# A nanobody against a DUF4313 protein from Mammaliicoccus sciuri

The nanobody covers a patch of strands, loops and a short stretch of helix on the DUF4313 domain-containing protein of Mammaliicoccus sciuri. Aromatic and aliphatic side chains lie there beside several acidic ones.

Target sequence: MKVNYNNKTLKIDVELYLTGTTGIIAYDEDGEVYGQLTTNTVVPMLEEWITVDTNNYPSVDKALIEAGIIEQEPITYVHSGFCSYPMYSLTDEVCSIALESSE

Starting nanobody: DVQLQESGGGLVQAGGSLRLSCAASGSVDSFRGMGWWRQAPGKEREFVARIDKDGIITLADSVKGRFTISIDSAENTLALQMNRLKPEDTAVYYCFARHRGEYWGQGTQVTVSS

In silico complex, binder last:
Amino acid sequence: MKVNYNNKTLKIDVELYLTGTTGIIAYDEDGEVYGQLTTNTVVPMLEEWITVDTNNYPSVDKALIEAGIIEQEPITYVHSGFCSYPMYSLTDEVCSIALESSE
Amino acid sequence: DVQLQESGGGLVQAGGSLRLSCAASGSVDSFRGMGWWRQAPGKEREFVARIDKDGIITLADSVKGRFTISIDSAENTLALQMNRLKPEDTAVYYCFARHRGEYWGQGTQVTVSS
């Protein structure tokens, strides 16, 4: 999966489950780790719910929406320290791909 | 394509009970999960309860032991039984369902007076 962010094309990898959480890791075009675009959140979670790290990656949620990775409206906001992080649902397409790879 | 309609909200005294229902337009047995979120005035939306297609139930810590979630396949509804209600349970309660996408109801008001 690919996302355009900060004039870069990033390769996105969606990691399912250690404890029922889902994360998004981004790689640059050279294959180097760009960063983790998600923050850890506390249960209760469906595997399709993610919290986007808009503090370290300003507006990356908009890029993820444009790429069809997350739904358009946040479910809620999670507060941690002085930061507020939007929580989104993954799109059905992305959930289907991630579920296939976790077989 | 899935429509959800909540009912059963209202005004109740603290210590009382309410039963919320959520009617679905698609078969509830085909959903990957259903549940409830709530939002009190001036607060962020808060998770309440979820039941998945395997019958696994997750409850928020604040409602454990007081709330019960269930699916009624014959009525094609999701229910939330709320017992020993407290003023802090006052909120709009939203039904959600995950199927092909995620769907939300319009919400039903629950008000718990002291």

Numbering runs sequentially along each chain and follows no antibody scheme. All structures and effects on binding come from computer modelling, not experiment.

At the start, the nanobody's framework residues Trp37, Phe47 and Trp104 lie against a hydrophobic area formed by the target's Pro44, Trp49, Ile75 and Thr76. Its Glu44 and Arg45 hydrogen-bond to target His79 and Thr76, respectively. Every mutation below is in the nanobody, and each mutant is built on and compared with the running best, initially the starting design.

Mutant 1. R50S changes a CDR2 arginine that rests against target Leu46. The mutation is predicted to destabilize the complex greatly. No reliable binding mode emerges, perhaps because serine is too short to cover the leucine.

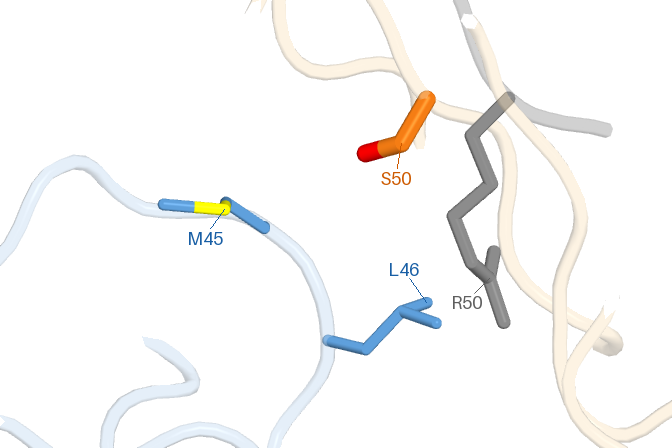
R50S near target Met45 and Leu46, with the old side chain gray, the new one orange and target residues blue. Only one of the repeated predictions is pictured each time, with dashes for its possible hydrogen bonds; the text counts only contacts that most of the models share.

Mutant 2. T58S/R98L alters CDR2 Thr58, which grazes target Pro44, and CDR3 Arg98, which lies along target Glu48 and hydrogen-bonds to the Leu90 backbone. This mutant is expected to be a much weaker binder. Its placement is uncertain. Leucine cannot make that hydrogen bond, but the two mutations are not separated here.

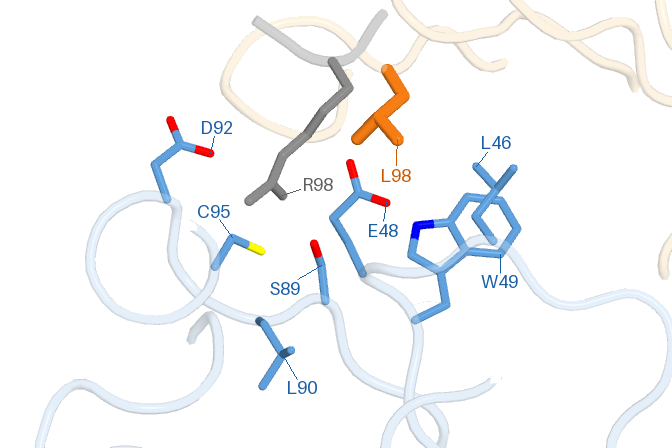
R98L among target Glu48, Trp49, Leu90 and Asp92.

Mutant 3. T58R/G101L enlarges two residues with marginal contacts: Thr58 by target Pro44, and CDR3 Gly101 by target Asp92. Together they are predicted to destabilize the complex severely. The model finds no convincing pose, and either larger side chain could be responsible.

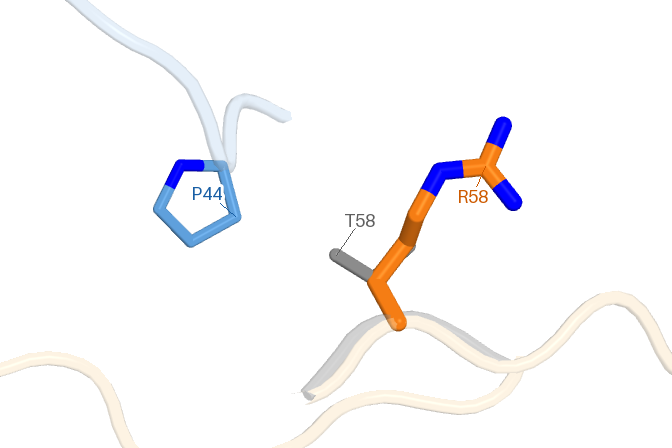
T58R beside target Pro44, overlaid on the earlier design's pose.

Mutant 4. G101A adds just a methyl group to the glycine that skims target Asp92. A much weaker binder is expected, with no dependable pose. So faint a contact does not explain the loss. CDR3 may need a backbone conformation that glycine adopts more easily than other residues.

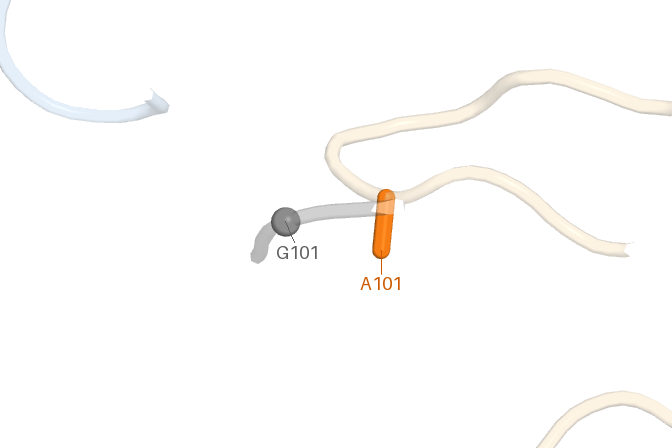
G101A, with no target residue near enough to be drawn.

Mutant 5. R98F puts an aromatic ring in place of the arginine that meets target Glu48 and the Leu90 backbone. It is predicted to destabilize the complex sharply. The docking becomes uncertain, suggesting that bulk alone cannot replace a hydrogen-bond donor in these acidic surroundings.

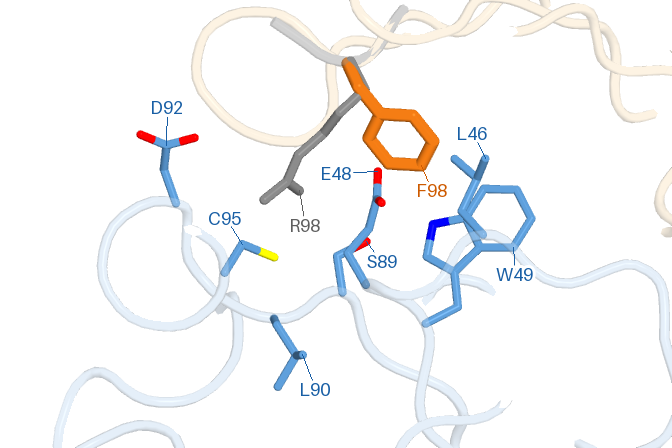
R98F overlaid on the earlier design's pose, near target Glu48, Leu90 and Asp92.

Mutant 6. R98N gives the same Glu48 and Leu90 site on the target a small, neutral amide. The result is expected to be a far weaker binder, and the model cannot place it securely. Asparagine can donate hydrogen bonds, but it may lack the reach or shape to do so here.

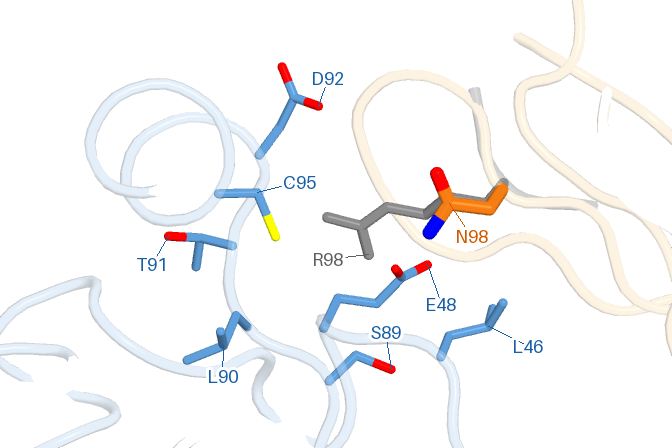
R98N overlaid on the earlier design's pose, near target Glu48, Ser89, Leu90 and Asp92.

Mutant 7. R32W replaces the CDR1 arginine that forms a salt bridge with target Asp92. The swap is predicted to destabilize the complex. No trustworthy pose remains, plausibly because an uncharged indole cannot pair with the carboxylate as arginine does.

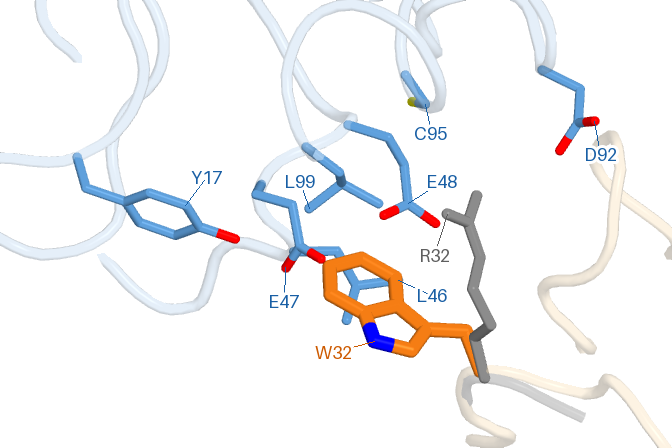
R32W overlaid on the earlier design's pose, near target Glu48, Asp92 and Cys95.

Mutant 8. R100Q removes the charge from a CDR3 residue that only brushes target Asp92. This mutant is expected to be a stronger binder and becomes the running best. Gln100 touches Asp92 just as lightly, but the nanobody's Glu102 no longer sits close to the like-charged target Glu48. The benefit may therefore be indirect, through a loop adjustment that eases repulsion.

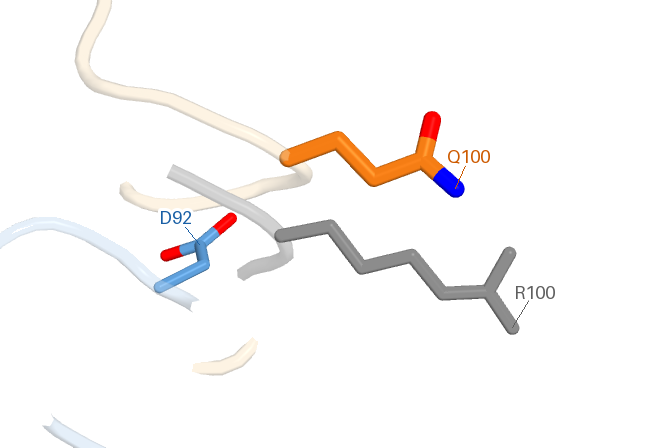
R100Q beside target Asp92.

Mutant 9. F96W/R98H changes two CDR3 residues. Phe96 lies against target Trp49, while Arg98 now bonds to the Leu90 backbone and forms a salt bridge with Asp92. The pair is predicted to stabilize the complex, and both mutations join R100Q in the running best. Trp96 keeps the Trp49 contact, and His98 leans on and hydrogen-bonds to target Glu71. The nanobody's Arg32 takes over the Leu90 bond, its Glu102 gains contact with target Glu71 and Ile75, and its Gly101 loses a backbone bond to Asp92. A larger ring and rearranged polar contacts could both help, so neither mutation can be credited alone.

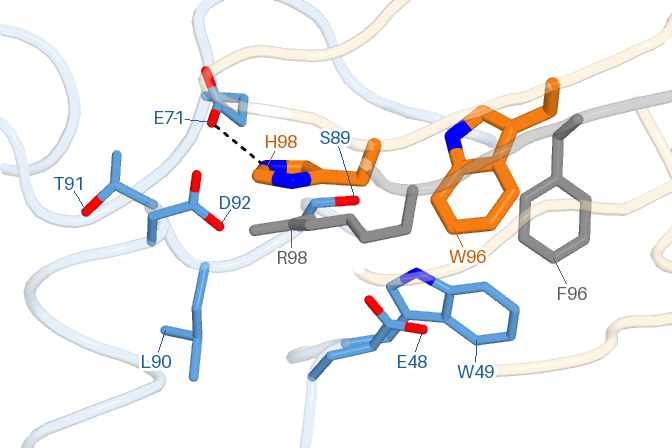
F96W/R98H with target Trp49, Glu71, Leu90 and Asp92.

Mutant 10. R32G removes a side chain that now forms salt bridges with target Glu48 and Asp92, touches Cys95 and bonds to the Leu90 backbone. We expect a much weaker binder from the prediction. The pose is no longer well defined, as would follow if Arg32 anchors this acidic edge of the site.

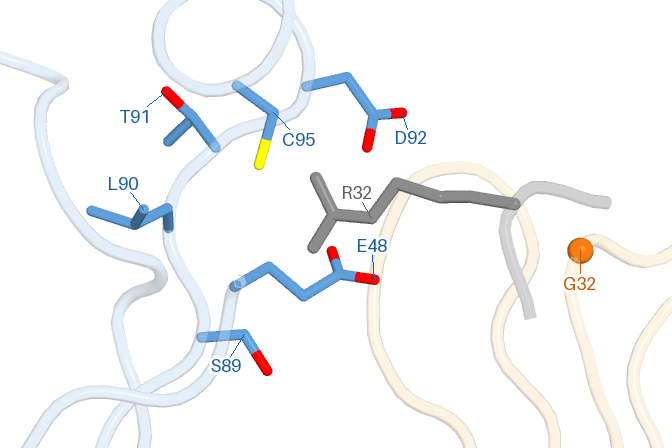
R32G near target Glu48, Leu90, Asp92 and Cys95.

Mutant 11. E102D shortens a CDR3 glutamate that lies against target Glu71, Ile75 and Ser89 and hydrogen-bonds to Ser89. It is predicted to stabilize the complex substantially and is carried into the running best. Asp102 retains the Ser89 bond while giving up the other contacts, and the nanobody's Arg50 gains a salt bridge with target Glu47. The shorter side chain probably keeps the useful bond while holding its negative charge farther from Glu71.

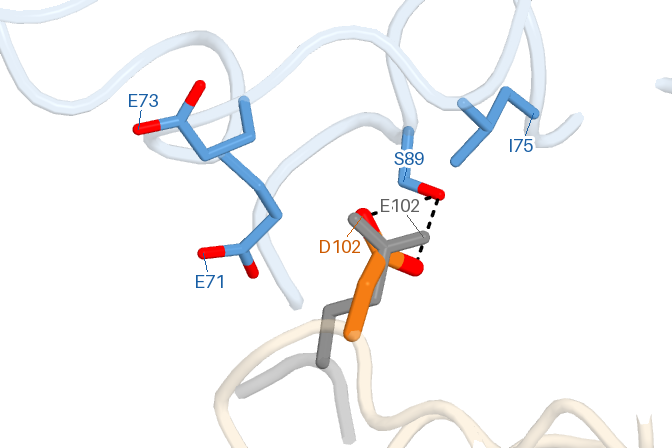
E102D among target Glu71, Glu73, Ile75 and Ser89.

Mutant 12. G101T places a branched side chain on the glycine that now just reaches target Glu71. This mutant is expected to be a far weaker binder. Thr101 does hydrogen-bond to Glu71, and nanobody Phe47 and His98 gain contacts with target Leu46 and Asp92, respectively. However, Arg50 loses its hold on target Glu47 and Glu48, and Arg32 its bond to the Thr91 backbone. A local gain seems to be outweighed by a shift across the interface.

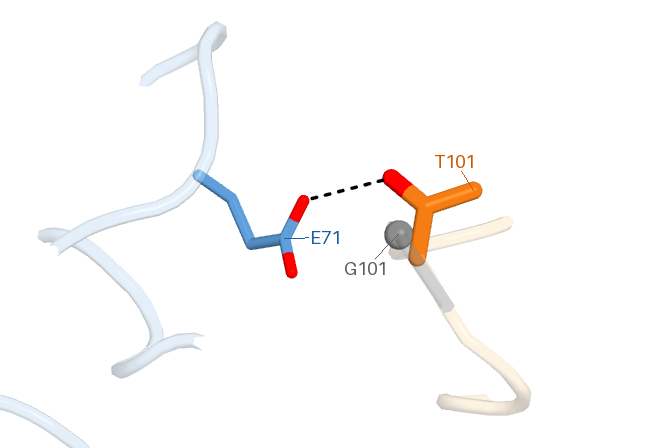
G101T beside target Glu71.

Mutant 13. R50A/H98R truncates Arg50, which lies across target Leu46, Glu48 and Trp49 and pairs with Glu47 and Glu48. It also returns His98, the partner of target Glu71, to arginine. The combination is predicted to destabilize the complex heavily, leaving no credible pose. Losing Arg50 is a likely cause, given mutant 1, though the reversion may contribute.

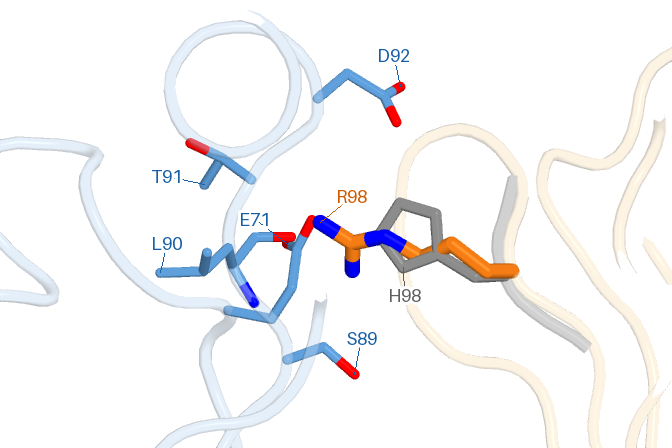
H98R overlaid on the earlier design's pose, near target Glu71, Leu90 and Asp92.

Mutant 14. R32G recurs, now with Asp102 present. Here Arg32 bridges target Glu48 and Asp92, bonds to the Leu90 and Thr91 backbone and touches Cys95. A much weaker binder is expected. Gly32 makes no lasting contact, and Arg50 lets go of target Glu47 and Glu48. Neither a new bond from His98 to target Asp92 nor relief of the like-charge approach of nanobody Asp52 to target Glu47 compensates. The two arginines appear to support each other's positions.

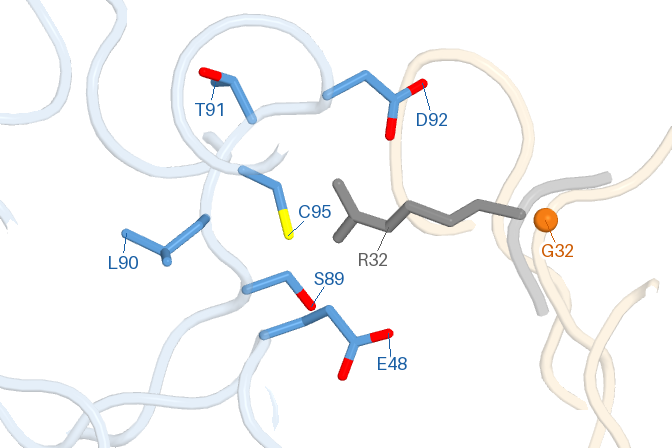
R32G with target Glu48, Leu90, Thr91 and Asp92.

Mutant 15. G101K introduces a positive charge where glycine grazes target Glu71. The mutation is predicted to destabilize the complex markedly. Lys101 forms no salt bridge and hardly meets Glu71. Although Arg32 settles against target Glu48 and His98 bonds to Asp92, Arg32 and Arg50 lose the same contacts as in mutant 12. Similar losses from such different side chains point to the loop's need for glycine.

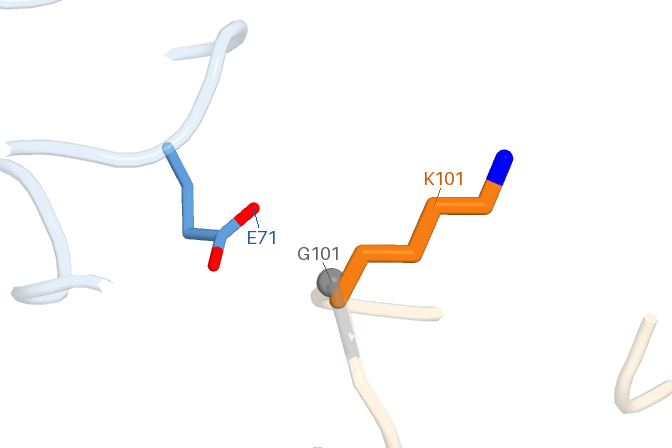
G101K beside target Glu71.

Mutant 16. Q100L makes a residue at the fringe of target Glu71 and Asp92 hydrophobic. This is expected to give a weaker binder. Leu100 keeps those faint contacts, but Arg50 loses its salt bridge to target Glu47. The contacts do not explain this distant effect, though a neutral polar group may suit the acidic neighbourhood better.

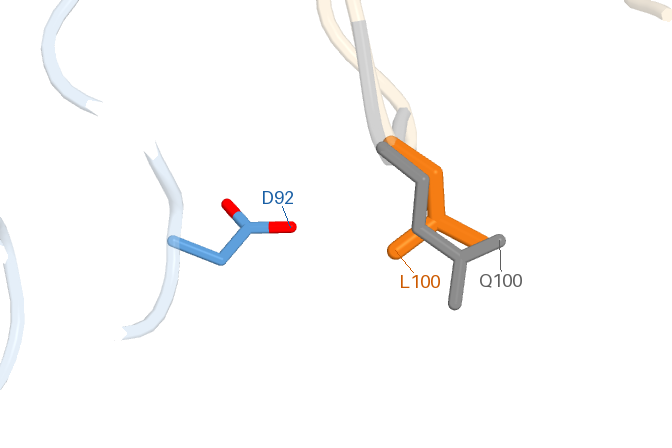
Q100L beside target Asp92.

Mutant 17. R50T puts a short, branched residue in place of the arginine spanning target Leu46 to Trp49. It is predicted to destabilize the complex greatly, and no settled pose is found. Like serine and alanine, threonine presumably offers neither the length to cover Leu46 nor the charge to pair with the glutamates.

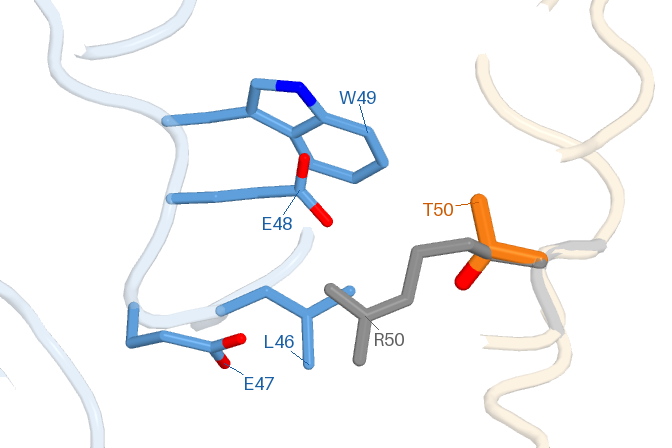
R50T overlaid on the earlier design's pose, near target Leu46, Glu47, Glu48 and Trp49.

The best design overall is mutant 11, carrying F96W/R98H/R100Q/E102D. It is expected to be a much stronger binder than the starting nanobody, and its interface is modelled with confidence.

Final nanobody: DVQLQESGGGLVQAGGSLRLSCAASGSVDSFRGMGWWRQAPGKEREFVARIDKDGIITLADSVKGRFTISIDSAENTLALQMNRLKPEDTAVYYCWAHHQGDYWGQGTQVTVSS

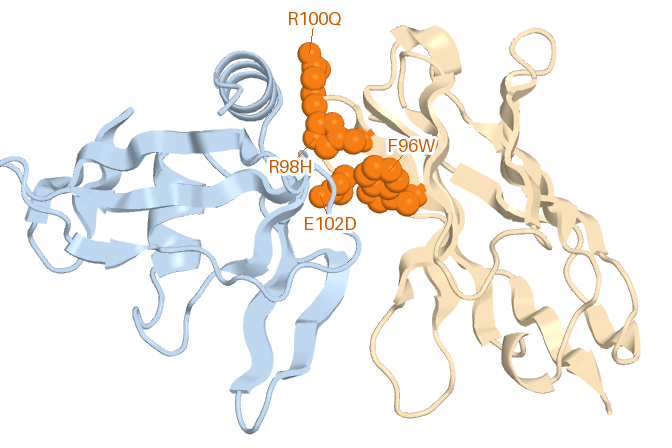
The final complex, with the target pale blue, the nanobody pale orange and side chains that differ from the start as orange spheres.

For this target, the predictions favor long, positive side chains at nanobody positions 32 and 50. Arg32 serves target Glu48, Asp92 and the Leu90 and Thr91 backbone, while Arg50 covers Leu46 and pairs with Glu47 and Glu48. The target's hydrophobic area around Trp49 and Ile75 is met by nanobody Trp37, Phe47, Trp96 and Trp104, although the framework residues were never varied.

In CDR3, the predictions favor a hydrogen-bonding residue with enough reach at 98 (histidine, tested only alongside Trp96), neutral polar glutamine at 100, glycine at 101, and a short aspartate at 102 to bond with target Ser89. They argue against replacing Arg32 or Arg50 with uncharged residues, adding a side chain at 101, putting hydrophobic residues at 98 or 100, or extending the acid at 102 toward the target's glutamates.